# Reading the interface between a minibinder and a nucleotidyltransferase

Our starting design was a three-helix minibinder of 73 residues, modelled against a nucleotidyltransferase from Halobacteria. Its first helix lay across the target and made most of the contacts. The second touched the end of a target helix, while the third rested against a group of strands and a neighbouring loop.

The target sequence: MSTLDERYLDVLRTLSTTLDDDVVEWAVTGSTGLALQGVPLSPDDVDVQTTGDGIYEIAERFAEHVVDPVSFSESAAIRSHFGALELDGVRVELMGGVQKRRADGTWKPPVDVADHRTFADAEGVRVPVLSLRYEAEAYERLGRSERAALLSEHVE

The starting binder: QTEEEKERARIERGLDKFELFVFQYFEDDEDKEEDDALGQEALAAFAPWFRAQEGRASSKERLEFFAAWLDSQ

In silico complex, binder last:
Amino acid sequence: MSTLDERYLDVLRTLSTTLDDDVVEWAVTGSTGLALQGVPLSPDDVDVQTTGDGIYEIAERFAEHVVDPVSFSESAAIRSHFGALELDGVRVELMGGVQKRRADGTWKPPVDVADHRTFADAEGVRVPVLSLRYEAEAYERLGRSERAALLSEHVE
Amino acid sequence: QTEEEKERARIERGLDKFELFVFQYFEDDEDKEEDDALGQEALAAFAPWFRAQEGRASSKERLEFFAAWLDSQ
Repeated sequence: MSTLDERYLDVLRTLSTTLDDDVVEWAVTGSTGLALQGVPLSPDDVDVQTTGDGIYEIAERFAEHVVDPVSFSESAAIRSHFGALELDGVRVELMGGVQKRRADGTWKPPVDVADHRTFADAEGVRVPVLSLRYEAEAYERLGRSERAALLSEHVE
Repeated sequence: QTEEEKERARIERGLDKFELFVFQYFEDDEDKEEDDALGQEALAAFAPWFRAQEGRASSKERLEFFAAWLDSQ
């Protein structure tokens, strides 16, 4: 049902088997996560969302594959960690611990990835992905009703 | 698949990523209708900018765009 080629499946399996989801809270997002859940898309990279601590753990475990060292970016309204790996010629973009600043100047807790993820099968390996229901809700609320309907066709 | 079709697909994927990011940014706020409207405005501002980048902005660059846009609101 997935439209992902074998190289992408190998990358996803490598991420999932190396990262214990009891130790690192993470999920595949973007078109690769959608494709793994059956949406007919052809991604050109892999996107991973994780925590502020998780992004450093991922970078440590894949140290020989890091192409963009983890950095922290902060503006008046928003902050996050970013990094990137390259696995088998595939770029894996990392975003960790994204936070919104409240009007009173304090930072809200980071987005909780584990609350919105499910697990998809990459031919025998469980891969954590942001769920189609969650992403369809995002599309619907932001005015992308046709896209939301497309994702909803693949929800089980 | 033509080069123009590849660019269009890349741009659509990037719009999808930005949209999820905006949704997550506003998800926990109490004023859902106001947040939905503001989020739709952010996406509308992002789309022409991202197309001008030919769909080649990194996750960091997309966050920087959004942060600057928020500051201007």

Every structure and verdict here came from computed predictions of the interface, and none from measured binding. Each candidate was built on the best design so far, which I will call the parent, and compared with it. Substitutions were always in the binder.

## Around the target's Arg141 and Ile78

Let us begin on helix 2, with Gln40→Arg. The glutamine hydrogen-bonded to the backbone of target Arg141 and rested against target Leu142. The substitution was predicted to be neutral. Arginine kept both contacts, probably because it too is a long hydrogen-bond donor. As with every tie, the parent stayed.

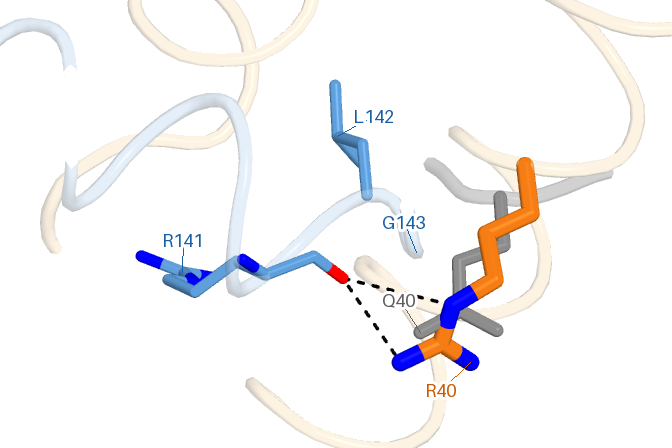
Gln40→Arg, with the old side chain in gray, the new one in orange, and target Arg141, Leu142 and Gly143 in blue. Only one of the repeated predictions is pictured each time, with dashes for its possible hydrogen bonds; the text goes by what most predictions agree on, which may be fewer bonds.

On helix 1, Tyr25→Ile replaced a ring that lay against target Ile78 and Lys100. This candidate matched the parent in silico. Isoleucine reached the same partners and its backbone hydrogen-bonded to target Lys108, although binder Asp16 lost its bond to target Tyr139. A smaller hydrophobic group apparently sufficed.

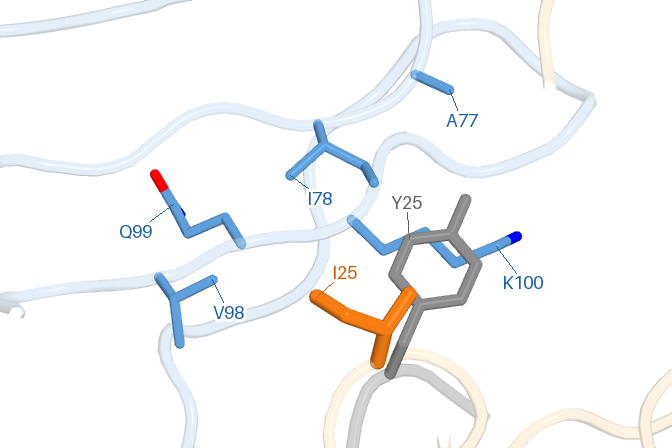
Tyr25→Ile beside target Ala77, Ile78, Val98 and Lys100.

The next candidate combined Phe23→Tyr with Ser58→Leu. The phenylalanine sat among target Tyr134, Glu137, Ala138 and Arg141, while the loop serine only grazed target Glu93. The pair was predicted to be strongly deleterious and was dropped. The binder could no longer be placed reliably, so there were no contacts to interpret, and neither substitution could be singled out.

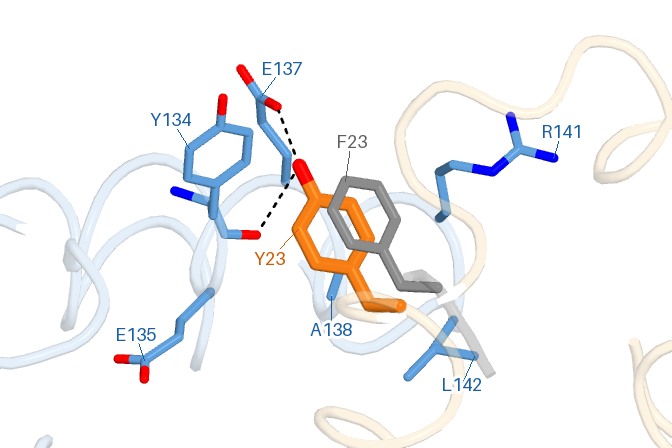
Phe23→Tyr with target Tyr134, Glu137, Ala138 and Arg141.

Gln40→Val returned to the glutamine that bonded to the backbone of target Arg141. It underperformed the parent in silico by a wide margin. Valine hardly reached target Arg141 or Leu142, binder Glu12 lost its salt bridge to target Arg144, and binder Asp16 lost touch with target Tyr139. A short side chain with no donor may have left this edge unanchored.

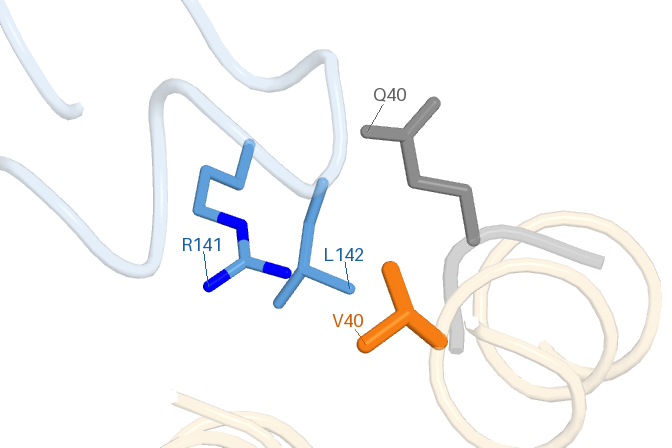
Gln40→Val near target Arg141 and Leu142, with the old binder laid onto the new pose.

What about Gln40→His, replacing the same backbone-bonding glutamine? The prediction was neutral. Histidine stayed against target Leu142 and hydrogen-bonded to that residue's backbone instead. This suggested that reaching the backbone at the end of the target helix mattered more than the exact partner.

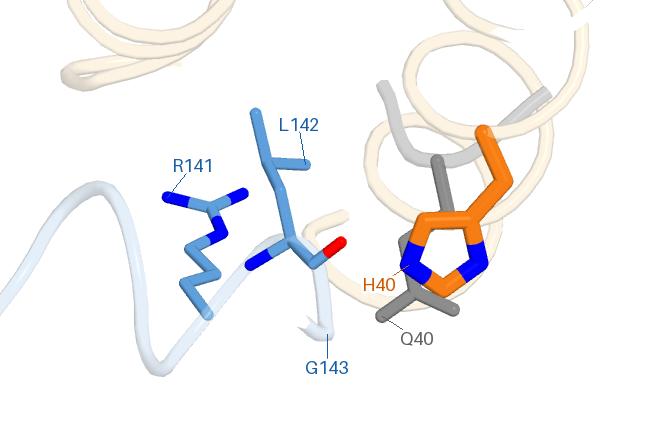
Gln40→His beside target Arg141, Leu142 and Gly143.

Phe23→Asp put a small acid in place of the ring that spanned target Tyr134, Glu137, Ala138 and Arg141. It was expected neither to help nor to hurt. Aspartate touched target Ala138 and formed a salt bridge with target Arg141, which lost its bridge to binder Asp36. The new charge pair may have offset the lost packing, and the starting design remained the parent.

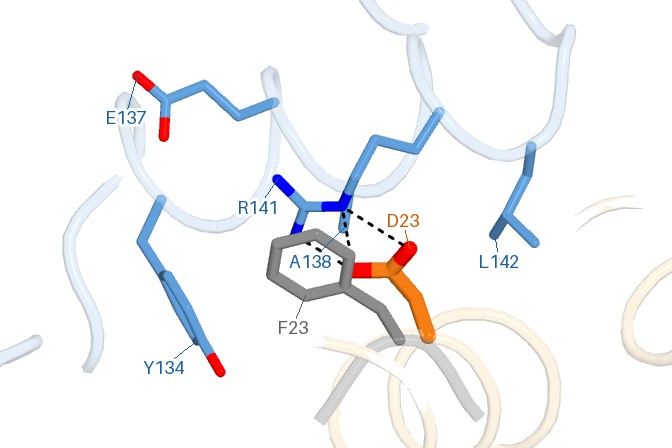
Phe23→Asp among target Tyr134, Glu137, Ala138 and Arg141.

## The target's strands near Phe82

Over on helix 3, Leu63→Phe changed a residue that leaned on target Ile78 and Phe82. This substitution was predicted to be beneficial, and the candidate became the parent. The ring kept both partners and added target Ser73, Arg79 and Ser80, while binder Lys60 gained a hydrogen bond to target Ser71. Phenylalanine plausibly fitted this surface better than leucine had.

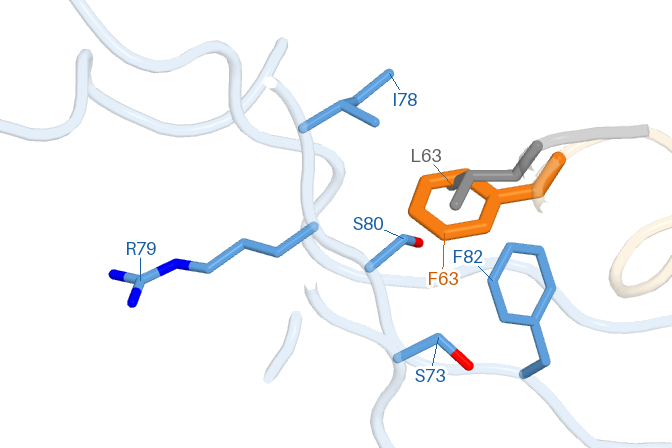
Leu63→Phe with target Ser73, Ile78, Arg79, Ser80 and Phe82.

## The patch at target Leu142 and Arg144

Now consider Glu19→Ala in helix 1. The glutamate lay against target Tyr139, Leu142 and Arg144 and made a salt bridge with that arginine. The candidate far outperformed the parent in silico and replaced it. Alanine touched only target Leu142, but binder Glu12 gained a backbone hydrogen bond to target Arg144, binder Leu15 settled against the same arginine, and binder Asp16 against target Arg147. One reading is that the small side chain let its neighbours seat better, which was worth more than the salt bridge.

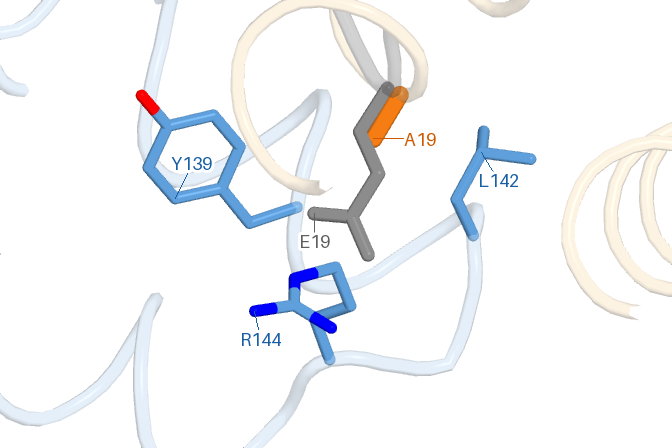
Glu19→Ala facing target Tyr139, Leu142 and Arg144.

Glu12→Trp arrived together with Gly39→Trp. The glutamate held target Arg144 through a salt bridge and a backbone hydrogen bond, and the glycine just brushed target Leu142. Together they were expected to hurt badly, and neither was kept. Binder Trp12 lay on target Arg144 without either polar bond, and binder Trp39 met target Arg141 and Leu142, while the binder's Leu15 and Val22 lost their packing. Lost charge pairing, added bulk, or both could have been responsible.

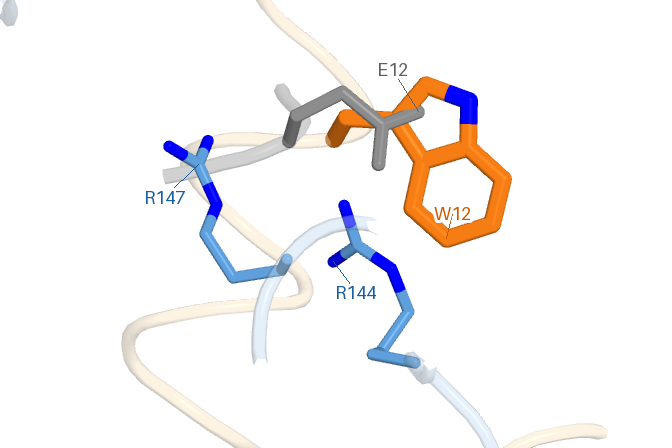
Glu12→Trp beside target Arg144 and Arg147.

Leu15→Gln placed a polar side chain where leucine had rested on target Arg144. In silico, it drew level with the parent. Glutamine made only glancing contact with that arginine, but binder Glu12 gained a salt bridge to target Arg147, perhaps in compensation.

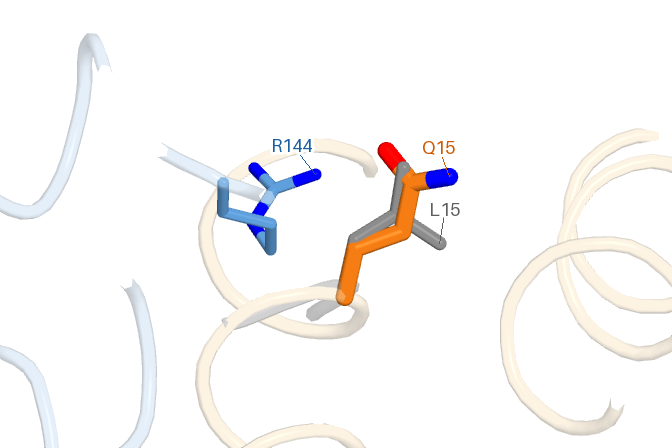
Leu15→Gln next to target Arg144.

Ala19→Met was then paired with Phe23→Glu. The alanine touched target Leu142, and the ring covered the target helix from Tyr134 to Arg141. The prediction was strongly deleterious, so the parent stood. Methionine reached target Tyr139 and Leu142, glutamate kept only target Ala138, and binder Leu20 traded target Tyr134 for Thr29. Renewed bulk at position 19 may have shifted the helix, though its effect could not be separated from that of the glutamate.

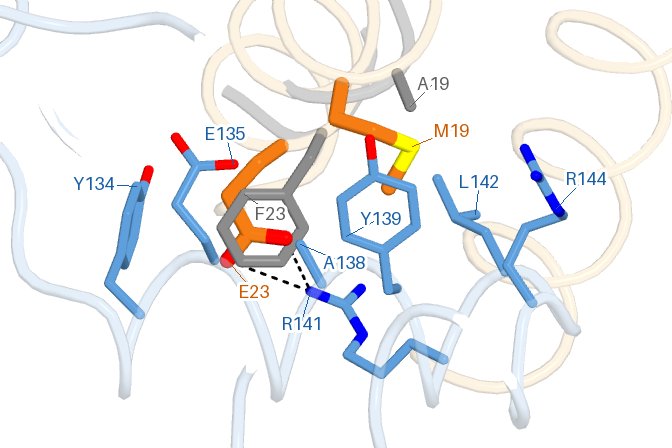
Ala19→Met and Phe23→Glu among target Tyr134, Ala138, Tyr139, Arg141 and Leu142.

## From the target's Phe82 to its Arg144

Phe63→Ile removed the ring that spread across target Ser73, Ile78, Arg79, Ser80 and Phe82. The exchange was predicted to be neutral, and phenylalanine stayed. Isoleucine kept target Phe82 and found target Met95. So an aromatic ring was apparently not essential in this parent, and the contacts did not explain why isoleucine kept pace when leucine had not.

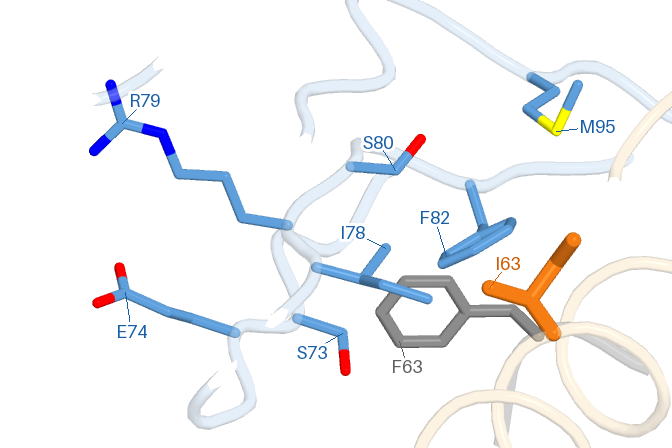
Phe63→Ile with target Ser73, Ile78, Phe82 and Met95.

With Leu15→Tyr, the leucine lying along target Arg144 became aromatic. This candidate neither outperformed nor underperformed in silico. Tyrosine lay against the same arginine, while binder Glu12 lost its backbone bond to it. Taken with the glutamine result, position 15 looked tolerant.

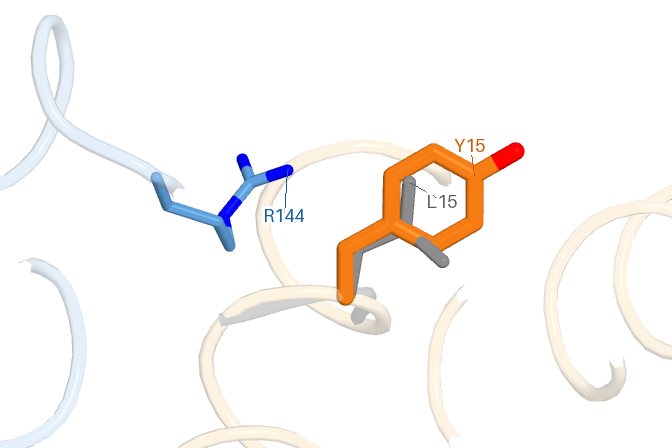
Leu15→Tyr next to target Arg144.

Another candidate joined Ala19→Leu to Gln40→Tyr. Both old residues touched target Leu142, and the glutamine also met target Gly143 and bonded to the backbone of target Arg141. The combination was expected to hurt and was set aside. Leucine contacted target Ala138, Tyr139, Leu142 and Arg144, yet the binder's Glu12, Leu15 and Leu43 each lost a contact with that arginine. Tyrosine kept the packing but not the hydrogen bond. Crowding at 19 and a missing anchor at 40 were both plausible causes.

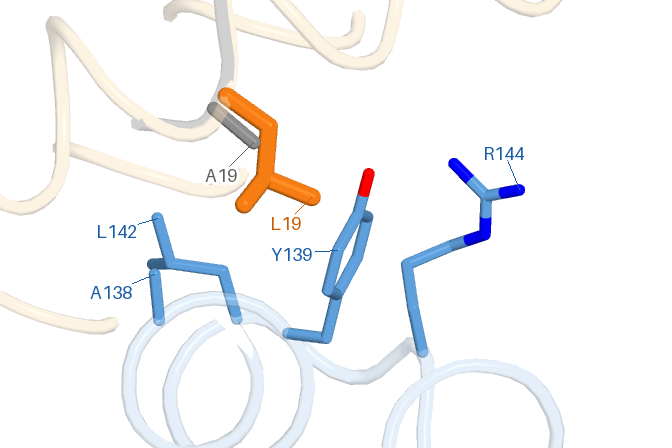
Ala19→Leu among target Ala138, Tyr139, Leu142 and Arg144.

## The rim of the interface and its surroundings

Ser59→Ala took the hydroxyl from a residue that touched target Phe82 and hydrogen-bonded to target Glu93 through both side chain and backbone. The predicted effect was neutral. Alanine preserved the packing and the backbone bond, so the hydroxyl seemed dispensable.

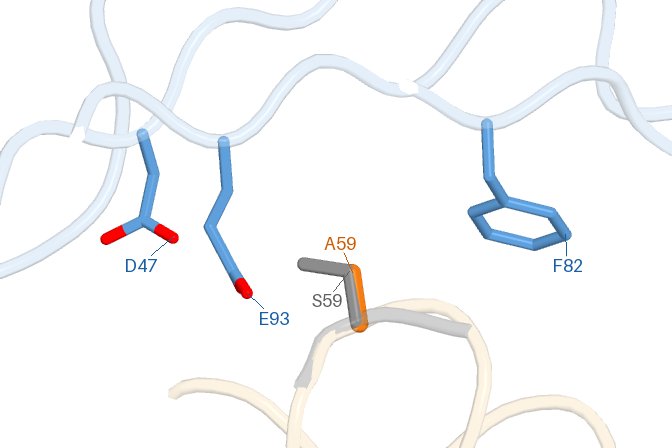
Ser59→Ala near target Asp47, Phe82 and Glu93.

In the loop after helix 1, Asp28→Tyr altered a residue that scarcely reached target Lys108. It was expected to make little difference. Tyrosine lay against target Lys108 and Val111 and made a backbone hydrogen bond to the lysine. Perhaps these peripheral contacts were too exposed to count for much.

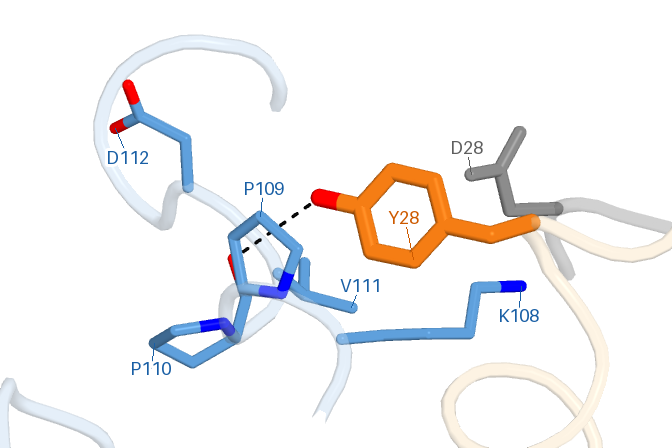
Asp28→Tyr beside target Lys108, Pro109, Pro110 and Val111.

Lys32→His came with Ala67→Leu. The lysine lay against target Arg141, bringing two positive charges together, and the alanine skimmed target Ser75 and Ile78. This pair tied with the parent in silico and was not carried forward. Histidine hydrogen-bonded to the arginine and leucine made fuller contact with both its neighbours, but binder Glu27 lost its bond to target His116, and binder Leu70 left target Ala77. Gains and losses may have cancelled.

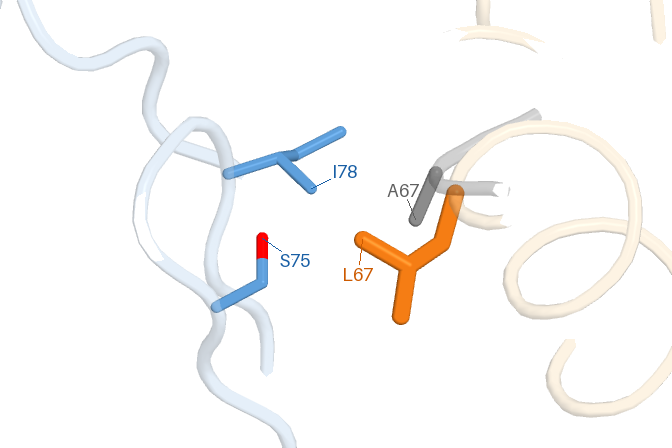
Ala67→Leu facing target Ser75 and Ile78.

Asp35→Ala and Glu41→Arg changed two acids on helix 2, neither in steady contact with the target. The pair was predicted to be beneficial and gave us a new parent. The new residues made no lasting contact either. Elsewhere, binder Lys32 no longer sat close to the like charge of target Arg141, and the binder's Leu20, Gln24 and Tyr25 gained contacts with target Leu130, Tyr134 and Ala77, respectively. Less negative charge might suit this acidic target, and alanine favors helices, but direct contacts did not explain the gain, and neither substitution was tested alone.

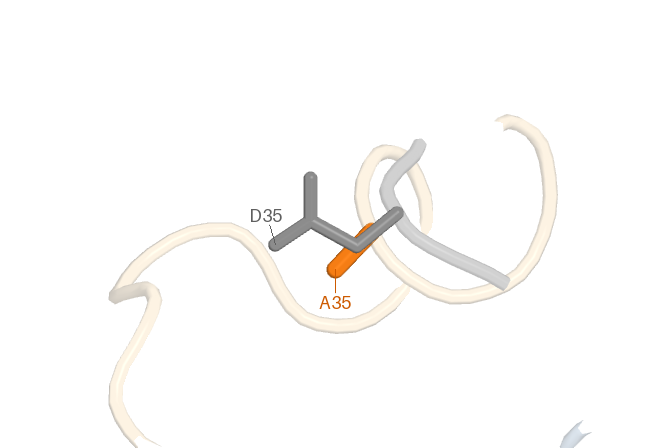
Asp35→Ala, with no target residue close enough to be drawn.

Near the end of helix 3, Asp71→Ile replaced an acid that lightly brushed target Ser75, Ala76 and Ala77. It was predicted to be neutral, leaving the parent in place. Isoleucine only grazed target Ser75, presumably burying too little surface to matter.

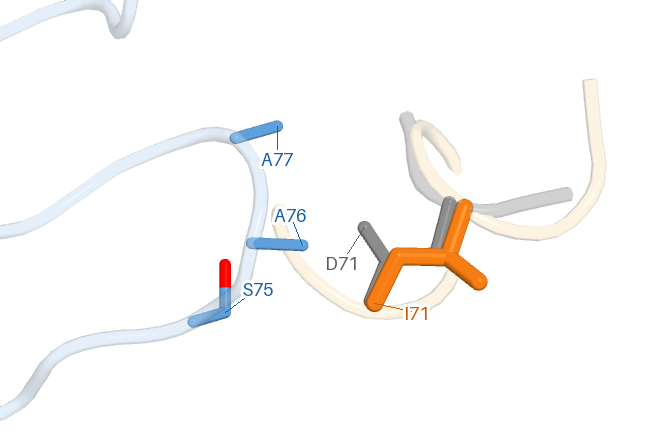
Asp71→Ile near target Ser75, Ala76 and Ala77.

## The interface as a whole

The best design carried Leu63→Phe, Glu19→Ala, Asp35→Ala and Glu41→Arg, and it far outperformed the starting design in silico.

Its sequence: QTEEEKERARIERGLDKFALFVFQYFEDDEDKEEADALGQRALAAFAPWFRAQEGRASSKERFEFFAAWLDSQ

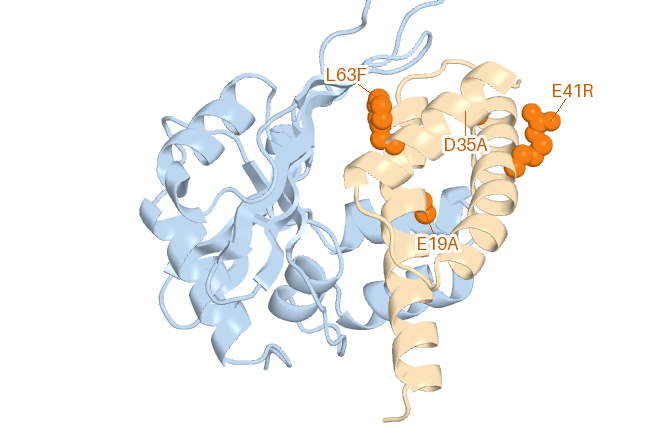
The final complex, with the target in pale blue, the binder in pale orange, and side chains that differ from the start as orange spheres.

So what did this target want from a binder? In the favored model, helix 1 carried the interface. The binder's acidic Glu12 and Asp16 paired with target Arg144, the latter also with target Arg147, and its basic Arg13 and Lys17 met target Asp44, Asp45 and Asp47. Binder Leu20 and Phe21 covered hydrophobic surface around target Leu130 and Met95, while binder Gln24 and Glu27 hydrogen-bonded to target Tyr134. Most of these were never varied, so their importance was inferred from structure alone.

Among the varied binder positions, the predictions favored a small residue at 19, a side chain at 40 able to hydrogen-bond to the target backbone, and phenylalanine at 63, with isoleucine a comparable alternative. They also favored alanine at 35 together with arginine at 41, in place of two acids. Positions 15, 25, 28, 59 and 71 tolerated the changes tried, and 23 accepted either phenylalanine or aspartate.

The predictions argued against valine at 40, and against the combinations that put tryptophans at 12 and 39, placed tyrosine at 23 with leucine at 58, or restored bulk at 19. Near the target's Leu142 and Arg144, they favored leaving helix 1 room to settle while keeping the polar anchors on either side.